# A nanobody on the helix and strand of a bacterial nucleotidyltransferase domain

The surface covered by this nanobody (VHH) had two neighbouring parts: a helix bearing arginines, and a β-strand running into a loop near the C-terminus. Both belonged to the target, a bacterial polymerase beta nucleotidyltransferase domain-containing protein.

Target sequence: MTLLQRLDRERVERREALRLEVRQQLRDVLRRLNPASEVVIFGSVAEPFHFTETSDIDLALAAEPAGLSIYQLTGLLAEEMGRPVDVILLSECRFRDRILEEGELWTLPR

Starting binder: QVQLVESGGGLVQVGGSLRLSCVVSGSSFESIVMGWYRQAPGKRREMVADIDEYGFAVYAGSVKGRFTISRDNAKKTSYLQMNNVKPEDTGVYYCRLNYGGLYWGQGTQVTVSS

Numbering is sequential along each chain and follows no antibody scheme. Every structure and effect on binding here was computed from a predicted complex, not measured.

At the start, the binder's CDR2 spanned both parts. Its D50 and D52 formed salt bridges with target R27, Y54 rested on target R31, and F56 lay between the helix and target W106. Binder A57, Y59 and framework G61 made backbone hydrogen bonds with target T107, L105 and G103, respectively. Each variant was made from, and compared with, the best design so far, called the parent sequence.

## CDR2 between the helix and the strand

Predicted engagement of the target by the Y54H+F56L variant waned sharply. In the parent sequence, Y54 had leaned on target R31, while F56 had contacted target R27, L30 and W106 through P109. Both replacements were smaller and might have left gaps, but the variant had no reliable placement, and the two effects could not be separated.

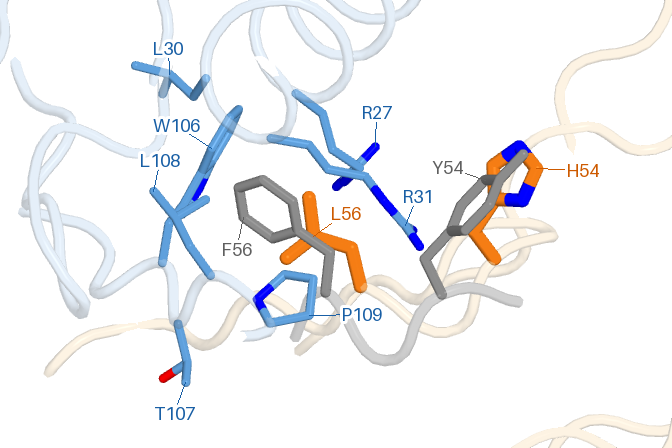
Y54H+F56L near target R27, R31 and W106, with old side chains in gray, new ones in orange and target residues in blue. The close-ups each come from a single predicted structure, whose polar contacts are dashed; a bond that most other predictions lack is treated as absent in the text.

Computed binding strength for the D52G+V58F variant seemed far lower than for the parent sequence. Glycine removed a carboxylate that had paired with target R27, and phenylalanine added bulk where V58 had sat against target E104 and W106. Lost charge or crowding could each explain why no convincing complex emerged.

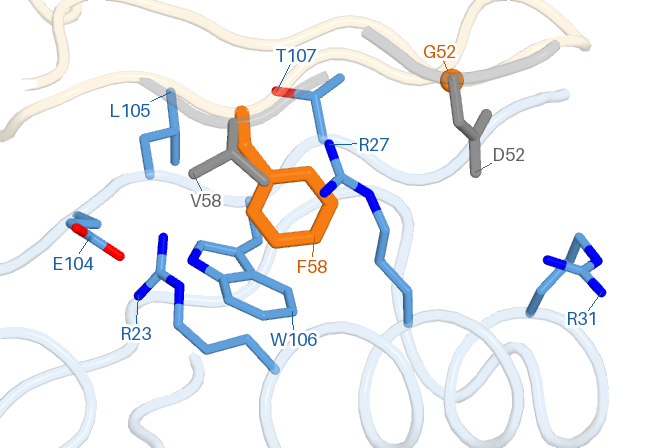
D52G+V58F laid onto the parent's pose, near target R27, R31, E104 and W106.

With D50G, the binder was predicted to bind much less tightly. This lone change deleted an aspartate that had formed a salt bridge with target R27, and the binder no longer had a well-defined position. An aspartate can offer arginine both opposite charge and hydrogen-bond acceptors, so that pairing was probably an anchor.

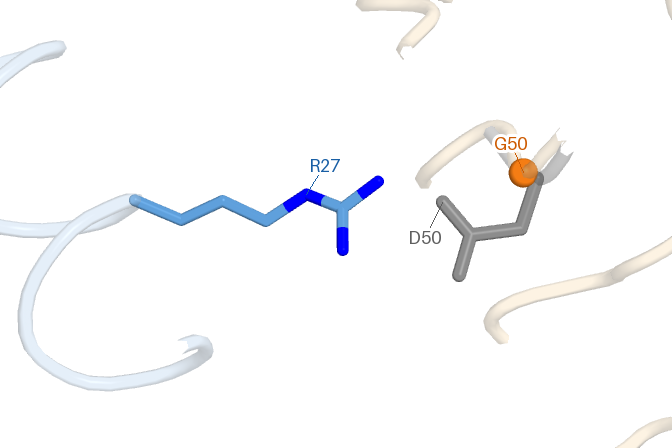
D50G laid onto the parent's pose, beside target R27.

The D50G+G55S form gripped the target far less tightly in the prediction. Binder G55 had only grazed target T107 and P109, and a serine there did not make up for the missing salt bridge to R27. Since D50G alone had given the same uncertain placement, little could be learned about the serine.

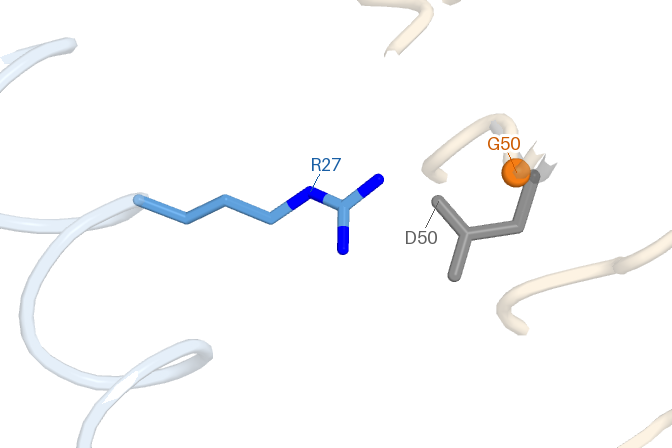
D50G from the D50G+G55S variant, laid onto the parent's pose beside target R27.

Modelled engagement by the D50W+Y54N variant fell steeply. Tryptophan can stack against arginine, but it lacks the charge D50 had offered target R27 and needs much more room. Asparagine also shortened the side chain that had reached target R31. Either could have contributed to the absence of a credible binding mode.

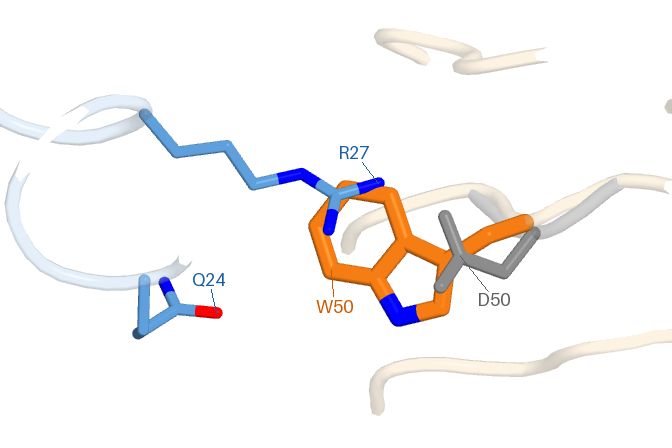
D50W laid onto the parent's pose, near target Q24 and R27.

## The CDR2 turn and its neighbours

Predicted binding strength for Y54M was about level with that of the parent sequence, which was retained. Methionine lay against target R31 as tyrosine had, suggesting that a long nonpolar chain could stand in for the ring. Nearby, binder D52 gained a hydrogen bond to target Q24 but also came close to the like-charged target D28.

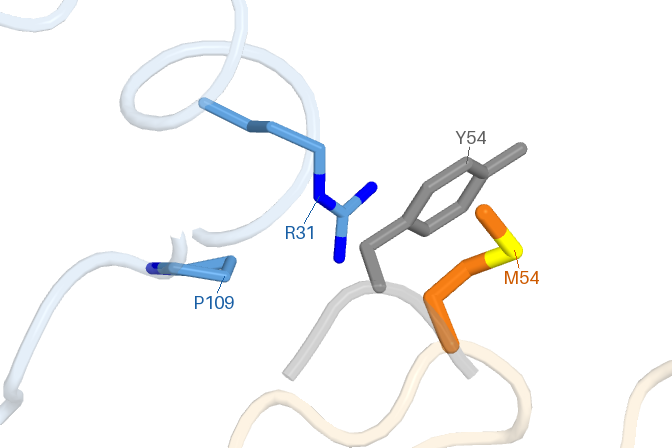
Y54M beside target R31 and P109.

With E53N, the binder was expected to bind about as tightly, and the change was not kept. Neither side chain at position 53 made a lasting target contact. Binder D52, however, traded its salt bridge with target R27 for packing and a hydrogen bond with Q24, and approached D28. That particular pairing of D52 with R27 thus appeared replaceable.

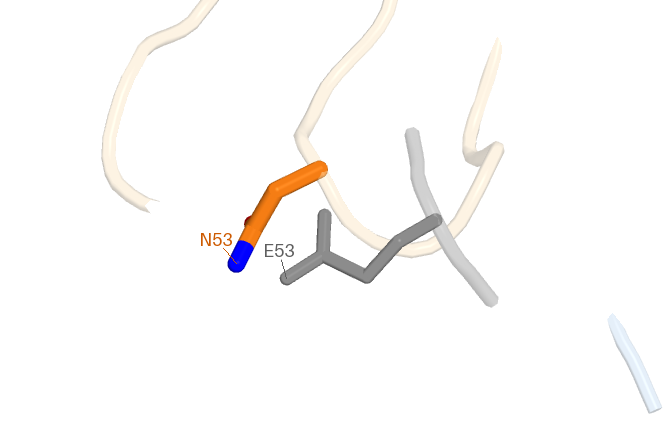
E53N, with no target residue close enough to be drawn.

The Y54I+F56L+A57G form had a much weaker computed grip. The changes put a branched side chain where tyrosine had met target R31, shrank the residue facing target W106, and loosened the backbone that had bonded to target T107. Glycine can still make that bond, but its flexibility may disfavour a strand. With no dependable structure, the cause remained open.

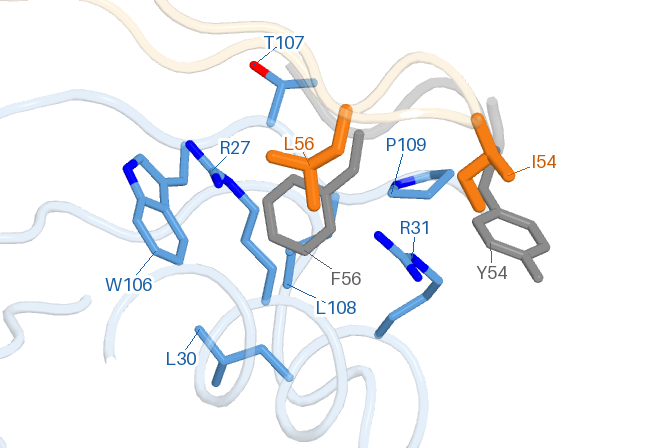
Y54I and F56L near target R27, R31, W106 and L108.

## Around target W106 and T107

Predicted engagement by the F56L+Y99S variant intensified, and it became the parent sequence. Leucine kept the backbone hydrogen bond to target R27 and still nestled against R27, W106 and L108, though it lost the ring's contacts with L30, T107 and P109. Binder Y59 gained packing against target T107, while position 99 in CDR3 had no consistent contact before or after.

The contacts did not clearly explain the gain, and neither change could claim it alone. Leucine at 56 was evidently workable, so the earlier losses involving F56L probably depended on the changes that accompanied it.

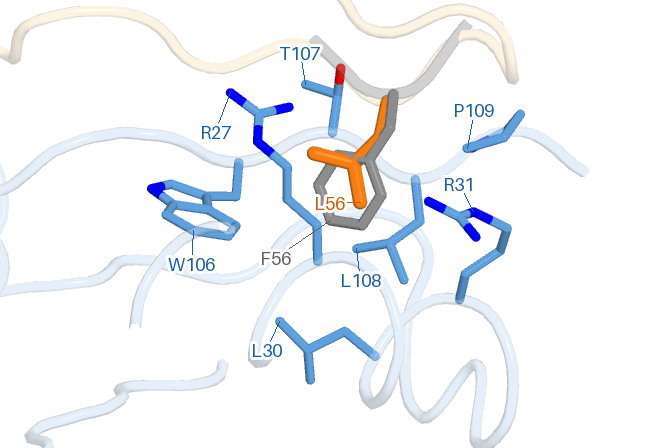
F56L among target R27, L30, W106, L108 and P109.

Modelled binding strength for V33A+D50S+Y59N was lower than for the parent sequence, and the binder settled in a different orientation. V33 in CDR1 had brushed target Q24 and R27, whereas A33 met target F49. S50 also met F49 and hydrogen-bonded to target E16, in place of the salt bridge to R27. N59 only skimmed target L20, having lost tyrosine's packing on the strand and its backbone bond to L105. The new contacts apparently did not repay those given up on the helix and strand.

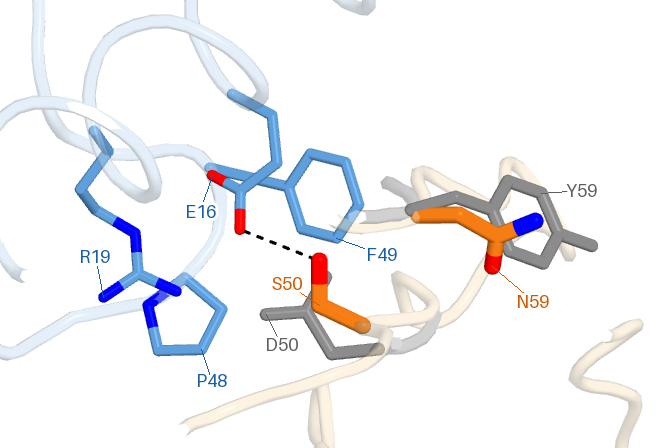
D50S and Y59N near target E16, R19, P48 and F49, with the old binder laid onto the new pose.

With D50L+Y54F, predicted binding was much weaker, and no trustworthy complex formed. Phenylalanine preserved the ring that had met target R31. Leucine roughly matched aspartate in shape but could not form its salt bridge to target R27, which made D50L the likelier cause, given the result for D50G.

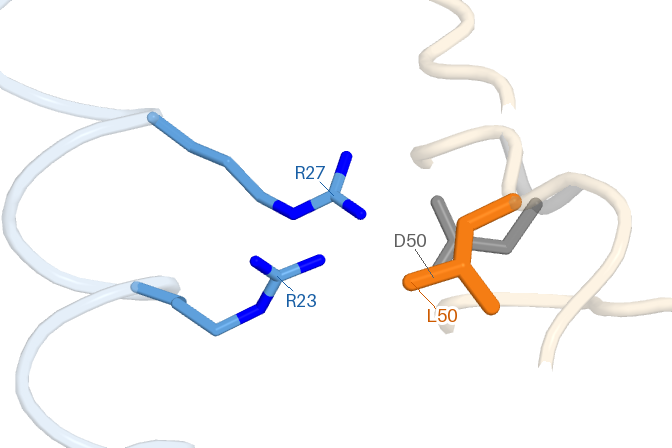
D50L laid onto the parent's pose, near target R23 and R27.

The E53T+G55E+A57M form gripped the target more tightly in the model and became the new parent sequence. T53 remained without a stable contact, and E55 touched target T107 and P109 as lightly as glycine had. M57 kept the backbone pairing with T107 and added packing against it, a plausible benefit of the longer side chain, although no variant isolated it.

The surroundings shifted too. Binder V33 now pressed against target R27, and D52 paired with R31 instead of R27. L56 lost its backbone hydrogen bond to R27, and Y59 lost its packing against T107.

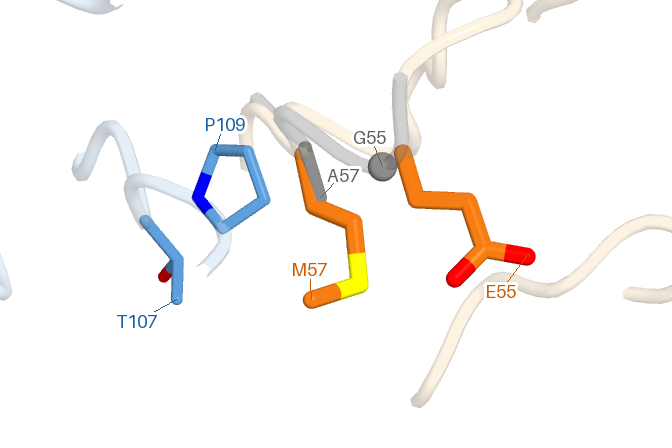
G55E and A57M beside target T107 and P109.

## Facing the target's arginines

Computed engagement by the D52G variant dropped sharply. Removing this side chain alone eliminated the salt bridge to target R31 and left the binder's position uncertain. Although D52 had switched partners between designs, its presence seemed to matter, probably because it put negative charge beside the arginine-rich helix. Glycine may also have loosened the loop.

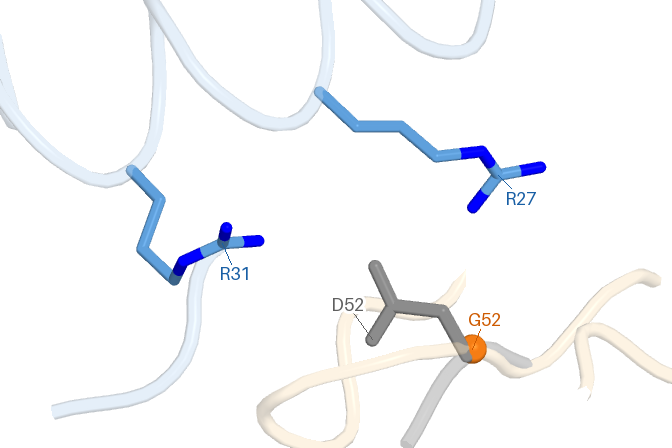
D52G laid onto the parent's pose, near target R27 and R31.

Expected binding strength for D52N+Y54H+L56I lay far below that of the parent sequence. Asparagine kept aspartate's size without the charge that had paired with target R31, and histidine offered that arginine a smaller, more polar ring. Isoleucine moved the branch point of the side chain lying against target R27, W106, L108 and P109. No reliable arrangement emerged to distinguish these effects.

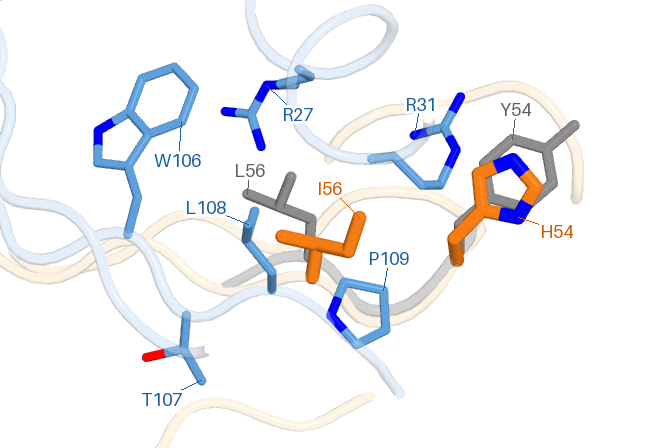
Y54H and L56I laid onto the parent's pose, near target R27, R31 and W106.

With D50I+E55M, the binder appeared in the prediction to bind far less tightly and had no settled placement. E55 had been marginal to target T107 and P109, whereas D50 had still been paired with target R27. Putting a nonpolar group in place of that charge was the more probable source of the loss.

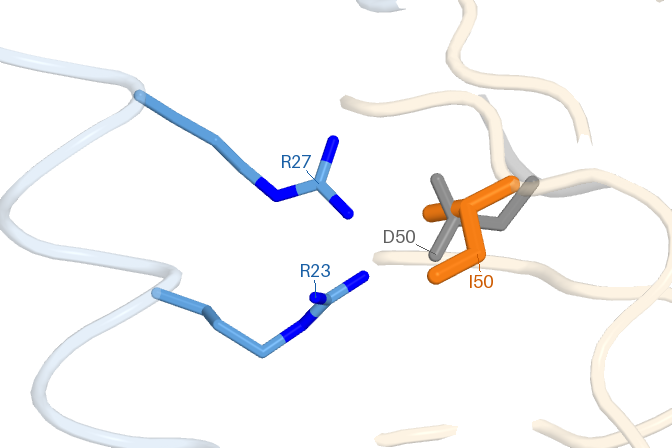
D50I laid onto the parent's pose, near target R23 and R27.

## CDR2 and CDR3 along the helix

The D52G+L102I form had a far looser predicted grip. Binder L102 in CDR3 had rested against target L20, a hydrophobic contact that isoleucine might have preserved, but the structure was too uncertain to tell. D52G, which removed the salt bridge to target R31, had already caused such a loss by itself.

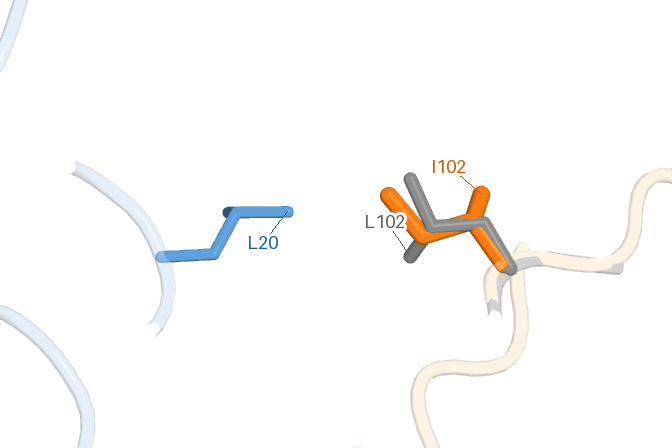
L102I laid onto the parent's pose, beside target L20.

Modelled engagement by the Y54F variant persisted essentially unchanged, and the parent sequence kept its tyrosine. Phenylalanine lay against target R31 just as before, so the hydroxyl seemed dispensable. Together with Y54M, this suggested that the contact relied on nonpolar surface. It also strengthened the case against D50L in the earlier pair.

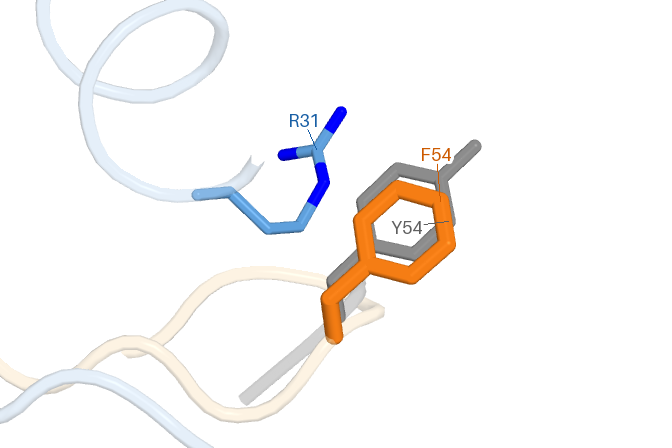
Y54F beside target R31.

Predicted binding strength for D52Q+M57L was far lower than for the parent sequence. Glutamine could hydrogen-bond but could not replace the salt bridge to target R31, and leucine altered the side chain that had lain against target T107. The complex was poorly defined. The loss matched the other replacements of D52, though a contribution from M57L could not be excluded.

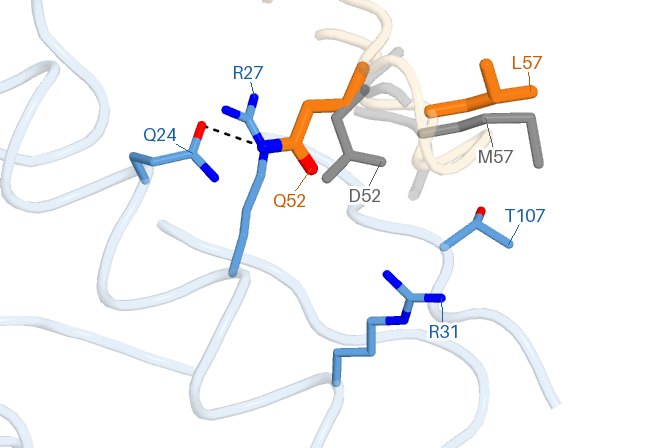
D52Q+M57L near target Q24, R27, R31 and T107.

With G101D, the binder was predicted to bind more tightly, and the change was kept. Neither glycine nor aspartate at this CDR3 position held a steady target contact, so the contacts did not explain the gain. Restraining the loop or adding negative charge near a basic surface were possibilities only.

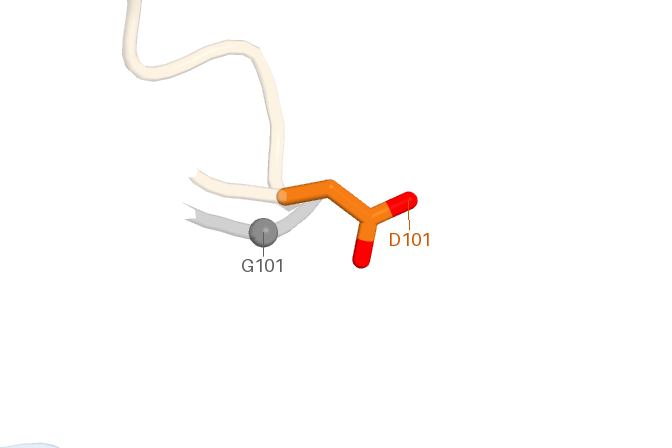
G101D, with no target residue close enough to be drawn.

## What this surface favored

The best design overall carried E53T+G55E+F56L+A57M+Y99S+G101D. Its interface was confidently modelled, and it was predicted to bind far better than the starting nanobody.

Final binder: QVQLVESGGGLVQVGGSLRLSCVVSGSSFESIVMGWYRQAPGKRREMVADIDTYELMVYAGSVKGRFTISRDNAKKTSYLQMNNVKPEDTGVYYCRLNSGDLYWGQGTQVTVSS

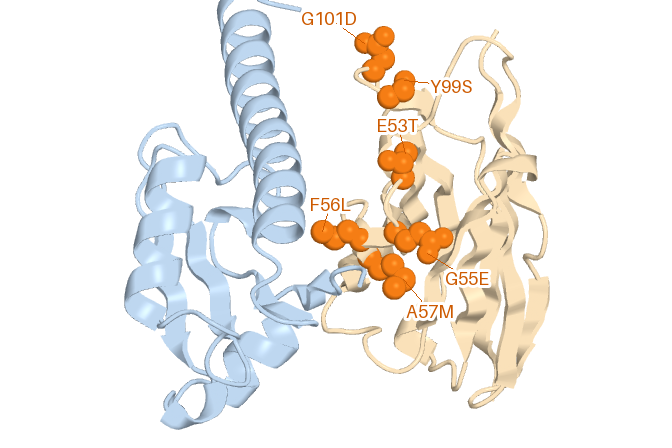
The whole final complex, with the target in pale blue, the binder in pale orange and side chains that differ from the start as orange spheres.

On the helix, the predictions favored aspartates at binder positions 50 and 52, finally paired with target R27 and R31, respectively. Every variant that replaced either fared worse, though only the glycine changes were tested alone. Position 54 suited a sizeable, largely nonpolar side chain against R31, with tyrosine, phenylalanine and methionine about equal. Histidine, asparagine and isoleucine appeared there only in unfavorable combinations.

Along the strand, the favored design kept backbone hydrogen bonds from binder 57, 59 and 61 to target T107, L105 and G103. Hydrophobic side chains surrounded them: L56 against target R27, W106, L108 and P109, M57 against T107, and V58 against E104 and W106. Framework M47 and K64 added packing against target E104 and L105. Binder positions 53, 55, 99 and 101 made little or no contact and had room for polar or acidic residues.

Above all, the predictions favored keeping both aspartates, nonpolar packing at 54 and 56 to 58, and the backbone pairing with the strand, while avoiding glycine, neutral polar or hydrophobic replacements at 50 and 52.